Client: My target, Deinococcus 4-carboxymuconolactone decarboxylase, ends in a glutamate, and my antibody Fv sits against it.
Target: MSEQLERGKRKRAQVMGQEYVDRAFSGDPEAFGADYQRFLTEYAWGAAWGRGNLTDRERHMVTLGILAALGRERELEGHVRATRNTGVSARDLSDVLHQVAIYAGVPAGLSGFTIAKRVLEEQE
Starting design: VH: EVQLQQSGPGLVKPSQTLSLTCAISGDSVDSTTRGWNWIRQSPSRGLEWLGRTFYRKFWLNDYAVSVKSRITINPDTSKNQFSLQLNSVTPEDTAVYYCARRSREKTKDGTRRRMDVWGQGTMVTVSS VL: QAVVTQPASVSGSPGQSITISCTGTSSDVLDFKYVSWYQQHPGKAPKLIIYEVSKRASGISYRFSGSKSGNTASLTISGLQAEDEANYYCSSFFRKMSFGGGTKVTVL

Predicted starting complex, target first:
Amino acid sequence: MSEQLERGKRKRAQVMGQEYVDRAFSGDPEAFGADYQRFLTEYAWGAAWGRGNLTDRERHMVTLGILAALGRERELEGHVRATRNTGVSARDLSDVLHQVAIYAGVPAGLSGFTIAKRVLEEQE
Amino acid sequence: EVQLQQSGPGLVKPSQTLSLTCAISGDSVDSTTRGWNWIRQSPSRGLEWLGRTFYRKFWLNDYAVSVKSRITINPDTSKNQFSLQLNSVTPEDTAVYYCARRSREKTKDGTRRRMDVWGQGTMVTVSS
Amino acid sequence: QAVVTQPASVSGSPGQSITISCTGTSSDVLDFKYVSWYQQHPGKAPKLIIYEVSKRASGISYRFSGSKSGNTASLTISGLQAEDEANYYCSSFFRKMSFGGGTKVTVL
């Protein structure tokens, strides 16, 4: 079992929650997409998120901005929930979405705010 | 009428795990408008929120920074309860432990969000 | 690190009004809109009296009122009575909850 995969599983659990790791790895290892989950966990979580220069908070803000700018709304929803684990505050998230509005357009920022507001209010 | 009934041992030795359970009547632990909290109180620390578990599409947890490395709060839907585990306890963990429900309810005047139901409290002493 | 702070004690005579402050000190206190106040008599669990800054919990006397200005919330008890002698805690909520250190109210 690769060291990068195990680091990836730990990082993914720290950022997104253990349930994400469990869903990715609890099924048939030969099923369609199982090797993609290993790839995702090794390279996104083990390698990119495993880099030391940005903190988890800083890296998460970059990730949130990219997802909002690209209109990846389902992924954005999950990552807004995960901000509780990475130290991204609601004020941080607002600043990220303002930055998105300037560099990716006001509609992208507005859609991001709609999603973020809904997710944060579900948890209140 | 919603009630929270706590149970668990009142004496725990240092380095062991403190375990408490909060049973819920009149409500459901997996309700999507609730949060299930643990709070403790000692003379030196006052009231201290420890964390919560709650269901929103997934089971989610929030933990206080001071205990995040040692705490686990789990729901049990089959028994309609939730638990506290605090690992590696020291005498500084001696406190009265409370469970409490936070609820979100929609009314004509807007949404009400409050922590209005508390358990009776459990005194836990950490001592040899 | 304390997210909210309160004075340690406040006193007043019967019939007077007193005010307890609760000041936010962290960037995680978004808009300070989920401030609650709890009353605790010795040997009892905390009792919710005010939530969402200014809303009274069920059965709580109109003598209790809450307000805020900026990052400071206030609990006011008018017509002070002997039974109001207790500890009062504010709390703030955004994902995580924080309690203030508590304020002992003494009725002279």
């Amino acid at each position: 079992m690769s060291e990068q995969l195990e680091r990836g599983k730990r990082k993914r659990a720290q950022v997104m929650g253990q349930e994400y790791v469990d869903r990715a790895f609890s099924g048939d290892p030969e099923a369609f997409g199982a090797d993609y989950q290993r790839f995702l966990t090794e390279y996104a979580w083990g390698a990119a998120w495993g880099r030391g220069n940005l903190t988890d908070r800083e890296r998460h803000m970059v990730t949130l901005g990219i997802l909002a700018a690209l209109g990846r709304e389902r992924e954005l929803e999950g990552h807004v929930r995960a901000t509780r684990n990475t130290g991204v505050s609601a004020r941080d998230l607002s600043d990220v979405l303002h930055q998105v509005a300037i560099y990716a357009g006001v509609p992208a920022g507005l859609s991001g705010f709609t999603i973020a507001k809904r997710v944060l209010e579900e948890q209140e | 009428e919603v009630q929270l009934q706590q149970s668990g041992p009142g004496l725990v030795k240092p380095s062991q795990t403190l375990s408490l359970t909060c049973a819920i009547s009149g409500d459901s632990v997996d309700s999507t408008t609730r949060g299930w909290n643990w709070i403790r109180q000692s003379p030196s620390r006052g009231l201290e929120w420890l964390g919560r578990t709650f269901y929103r599409k997934f089971w989610l947890n929030d933990y206080a920074v001071s205990v995040k490395s040692r705490i686990t709060i789990n729901p049990d839907t089959s028994k309609n309860q939730f638990s506290l585990q605090l690992n590696s306890v020291t005498p500084e963990d001696t406190a009265v432990y409370y469970c409490a429900r936070r609820s979100r309810e929609k009314t004509k005047d807007g949404t009400r969000r409050r922590m209005d139901v508390w358990g009776q409290g459990t005194m836990v002493t950490v001592s040899s | 690190q304390a997210v909210v702070t309160q004075p340690a004690s406040v006193s007043g005579s019967p019939g007077q009004s007193i005010t307890i402050s609760c000041t936010g000190t962290s960037s995680d206190v978004l808009d300070f809109k989920y401030v609650s106040w709890y009353q605790q008599h010795p040997g009892k669990a905390p009792k919710l009296i005010i939530y969402e800054v200014s809303k009274r919990a069920s059965g709580i006397s109109y003598r209790f009122s809450g307000s805020k200005s900026g990052n400071t919330a206030s609990l006011t008890i008018s017509g002070l009575q002997a039974e109001d002698e207790a500890n009062y805690y504010c709390s703030s909520f955004f994902r995580k909850m924080s309690f203030g250190g508590g304020t002992k109210v003494t009725v002279l």

Consultant: That is E124, whose side chain offers both a negative charge and a short greasy stem. H: and L: mark the antibody's chains, numbered sequentially; target residues have no prefix. Every structure and outcome here is a model's prediction, untested by experiment.

Client: What does H:R56H/L:Y34F do?

Consultant: Predicted binding is improved, making this the parent. In CDR-H2, H:H56 hydrogen-bonds to E122's side chain, where arginine bound its backbone. In CDR-L1, L:F34 still lies against E124 but loses tyrosine's hydrogen bond. H:R104 also gains contact with E122. Neither edit can be credited alone.

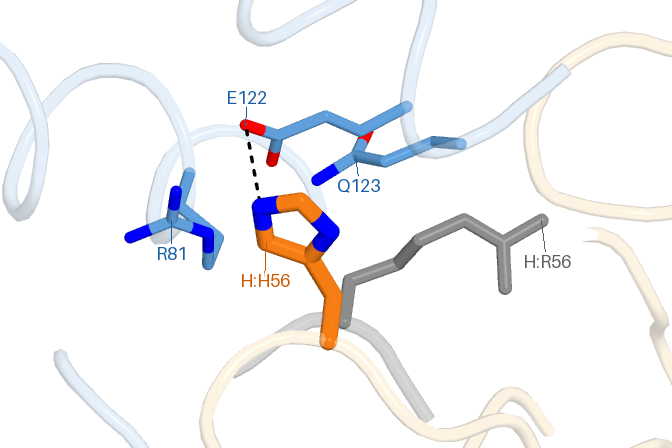
H:R56H near R81, E122 and Q123, with the old side chain gray, the new orange and target residues blue. Only one of the repeated predictions is pictured each time, with dashes for its possible hydrogen bonds; only those that persist from model to model count as bonds in the text.

Client: And H:N61L, in CDR-H2?

Consultant: Predicted binding is essentially unchanged, so the parent stays. Either side chain only grazes R84, probably too lightly for polarity to matter.

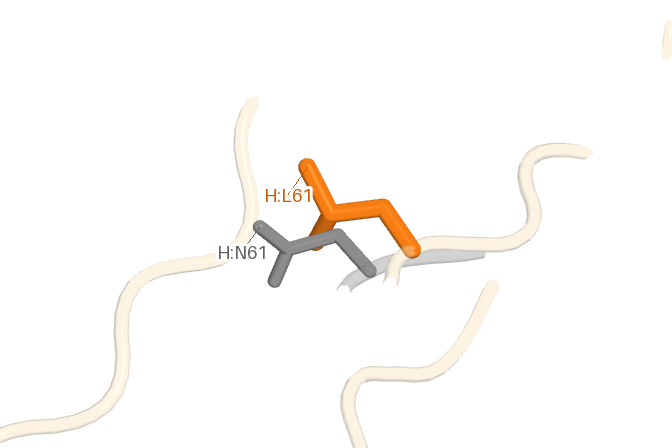
H:N61L, with no target residue close enough to draw.

Client: How about H:F58Y/L:R95Y?

Consultant: The calculation strongly disfavors it. H:Y58 keeps the CDR-H2 contacts with E19, Y20 and R23, adding R81. In CDR-L3, arginine hydrogen-bonded to T83, V88 and Q123; tyrosine instead meets L120 and A90's backbone. Losing that network is the likelier cause.

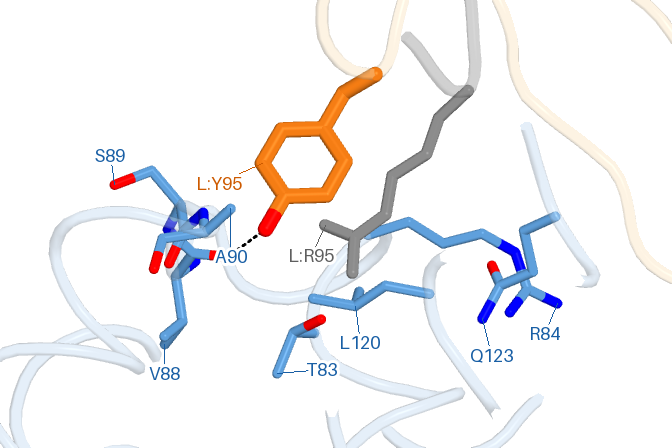
L:R95Y among T83, R84, V88, A90, L120 and Q123.

Client: What about L:F34Y/L:F93L?

Consultant: It is a much poorer predicted binder. L:Y34 regains its hydrogen bond to E124, but leucine in CDR-L3 loses the contact L:F93 made there, and L:R95 loosens on T83. E124 may need that ring, though the edits aren't separated.

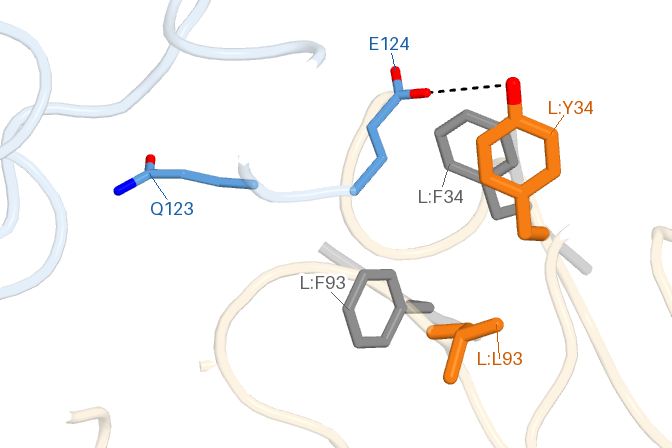
L:F34Y/L:F93L beside Q123 and E124.

Client: And H:L60Q/H:R104Y?

Consultant: Predicted binding holds about level. In CDR-H2, glutamine trades leucine's packing against E19, R81 and R84 for a hydrogen bond to R84. In CDR-H3, tyrosine gives up arginine's bonds to the E121 and E122 backbone. Those contacts may be dispensable, or the changes may offset.

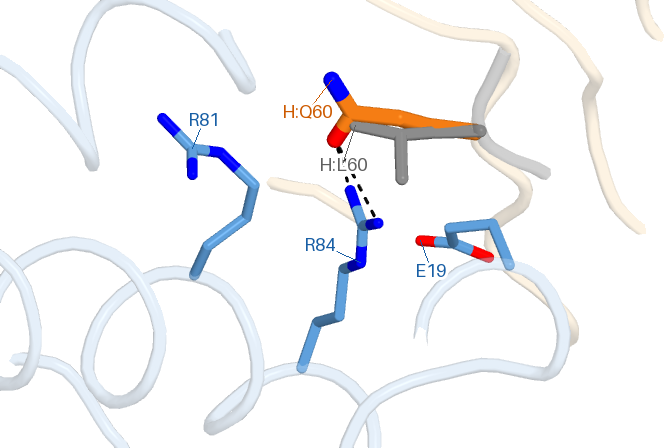
H:L60Q near E19, R81 and R84.

Client: What happens with H:R113K, in CDR-H3?

Consultant: It is expected neither to help nor to hurt. Lysine keeps both the packing and the salt bridge with E124, so either long, positive side chain seems to serve.

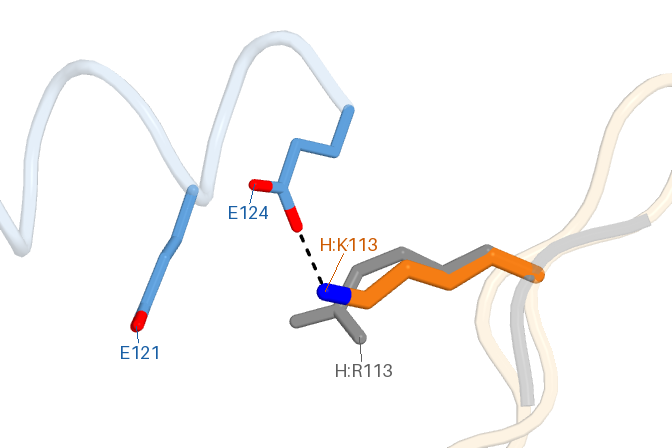
H:R113K near E121 and E124.

Client: And H:R102N, in the same loop?

Consultant: Predicted binding is sharply reduced. Arginine hydrogen-bonded to E124's backbone; with asparagine, the complex can't be modelled reliably. A shorter, neutral residue plausibly fails to hold the acidic chain end.

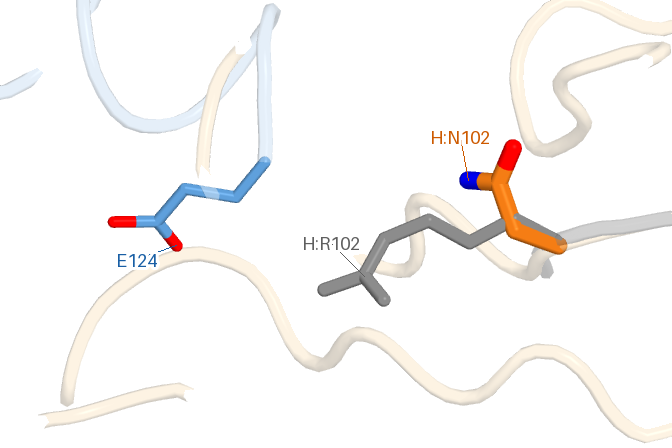
H:R102N near E124, laid onto the parent's pose.

Client: How does L:L30Y fare?

Consultant: The calculation has no real preference. Tyrosine rests against A90, which leucine only brushed, but this extra CDR-L1 contact brings no evident benefit.

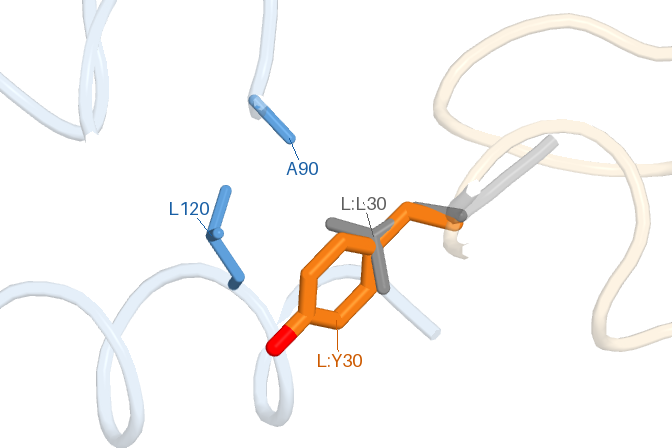
L:L30Y beside A90 and L120.

Client: And L:K33R, also in CDR-L1?

Consultant: Predicted binding is about the same. Both residues form a salt bridge with E124, apparently interchangeably.

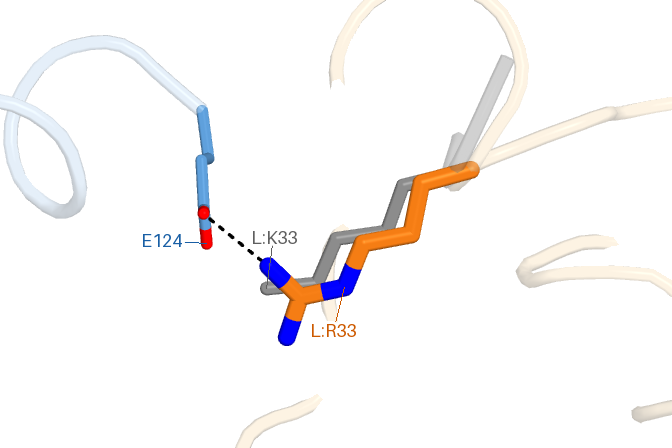
L:K33R beside E124.

Client: What of H:R113H/L:R95Y?

Consultant: This is expected to be a far weaker binder, with no trustworthy pose to inspect. Mostly neutral histidine replaces a salt-bridge partner of E124, and tyrosine again displaces the arginine linking T83, V88 and Q123. Both designs containing L:R95Y fall steeply, which casts suspicion on it without clearing H:R113H.

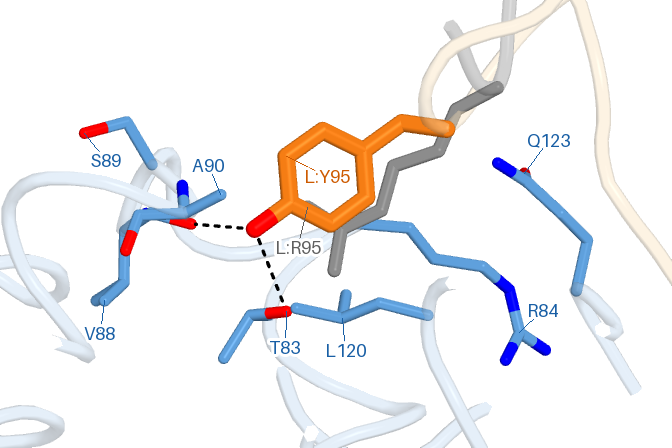
L:R95Y with T83, R84, V88, A90, L120 and Q123.

Client: And H:F54E/H:R102S?

Consultant: The pair is expected to hurt badly, and the binder's placement is again uncertain. In CDR-H2, H:F54 lay against Q123; glutamate would bring negative charge toward an acidic tail. Serine removes the arginine that bound E124's backbone, and given H:R102N, that alone might suffice.

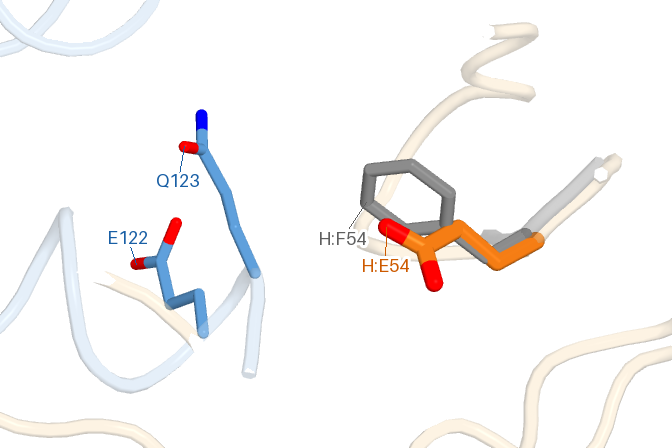
H:F54E near E122 and Q123, laid onto the parent's pose.

Client: What does H:F54Y/H:F58Y give?

Consultant: A better predicted binder, which becomes the parent. H:Y54 lightly touches R84, E122 and Q123 instead of packing on Q123, while H:Y58 keeps E19 and R23 but loses Y20. Hydroxyls may suit these polar surroundings, but the contacts don't explain the gain. H:Y58's presence here does further implicate L:R95Y in the earlier decline.

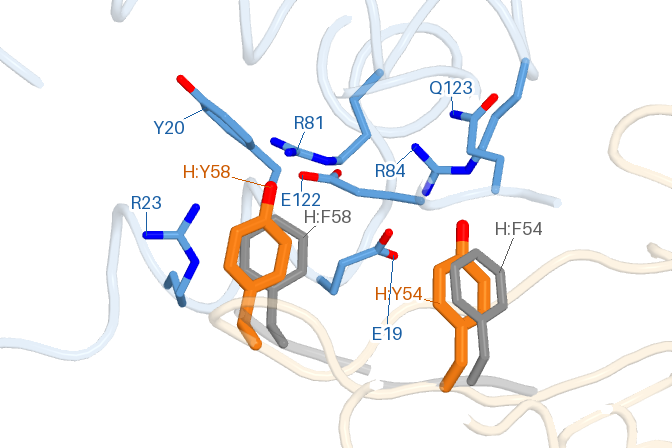
H:F54Y/H:F58Y among E19, Y20, R23, R81, R84, E122 and Q123.

Client: And H:Y54N?

Consultant: Predicted binding is reduced. Asparagine loses tyrosine's light contacts, and backbone hydrogen bonds from H:R52 to Q123 and L:R95 to T83 disappear. The ring may support its neighbors in a way a small polar group cannot.

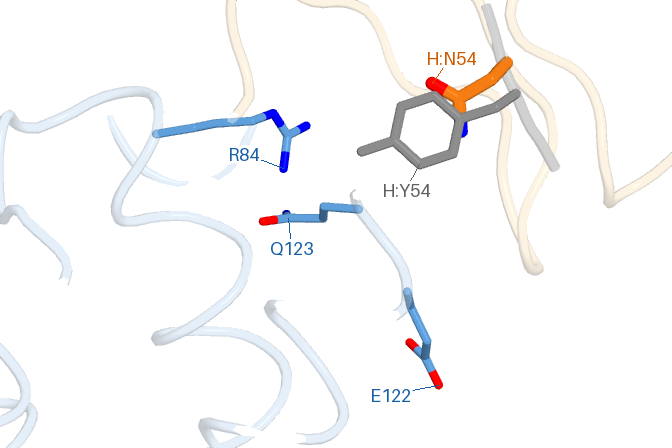
H:Y54N near R84, E122 and Q123.

Client: How about L:D28S/L:F34N, both in CDR-L1?

Consultant: The calculation disfavors it. Serine skims R91 where aspartate skimmed S89, asparagine loses the ring's contact with E124, and L:F94 leaves A90. I suspect the missing ring, but either edit could contribute.

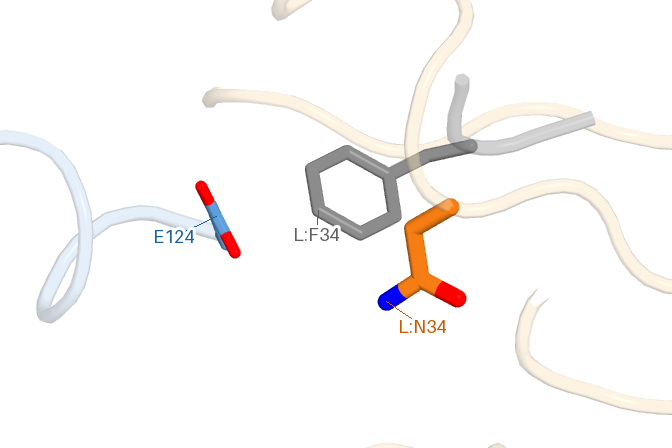
L:F34N beside E124.

Client: And L:V29Y, in that loop too?

Consultant: It is expected to help, and is carried forward. Valine made no lasting contact, whereas tyrosine packs against A90 and R91, and neighboring L:D28 now engages S89 and A90. Some contacts elsewhere go, including H:R52 with Q123, but the larger ring seems to extend the interface profitably.

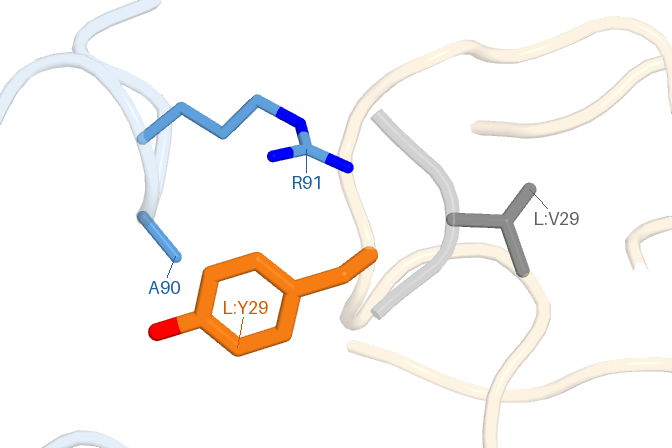
L:V29Y beside A90 and R91, with the old binder laid onto the new pose.

Client: Which design is best overall?

Consultant: That one, combining H:F54Y/H:R56H/H:F58Y/L:V29Y/L:Y34F. It is expected to be a much stronger binder than the start, though confidence in its interface is only moderate.
Final design: VH: EVQLQQSGPGLVKPSQTLSLTCAISGDSVDSTTRGWNWIRQSPSRGLEWLGRTYYHKYWLNDYAVSVKSRITINPDTSKNQFSLQLNSVTPEDTAVYYCARRSREKTKDGTRRRMDVWGQGTMVTVSS VL: QAVVTQPASVSGSPGQSITISCTGTSSDYLDFKFVSWYQQHPGKAPKLIIYEVSKRASGISYRFSGSKSGNTASLTISGLQAEDEANYYCSSFFRKMSFGGGTKVTVL

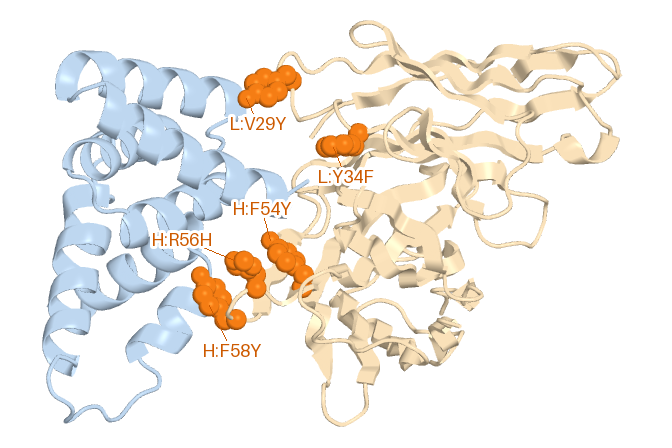
The final complex, target pale blue and binder pale orange, with side chains differing from the start as orange spheres.

Client: So what does this target want?

Consultant: The predictions favor surrounding E124 with positive charges and rings: arginine at H:102, arginine or lysine at H:113 and L:33, and phenylalanine at L:34 and L:93. They favor arginine at L:95 to link T83, V88 and Q123, and tyrosine at L:29 against A90 and R91. In CDR-H2, they favor histidine at H:56 by E122 and tyrosines at H:54 and H:58, though these gains come only from paired edits.

They disfavor shortening H:R102 or swapping the H:54 ring for asparagine. Judging from paired edits, they also argue against tyrosine at L:95 and against losing the rings beside E124.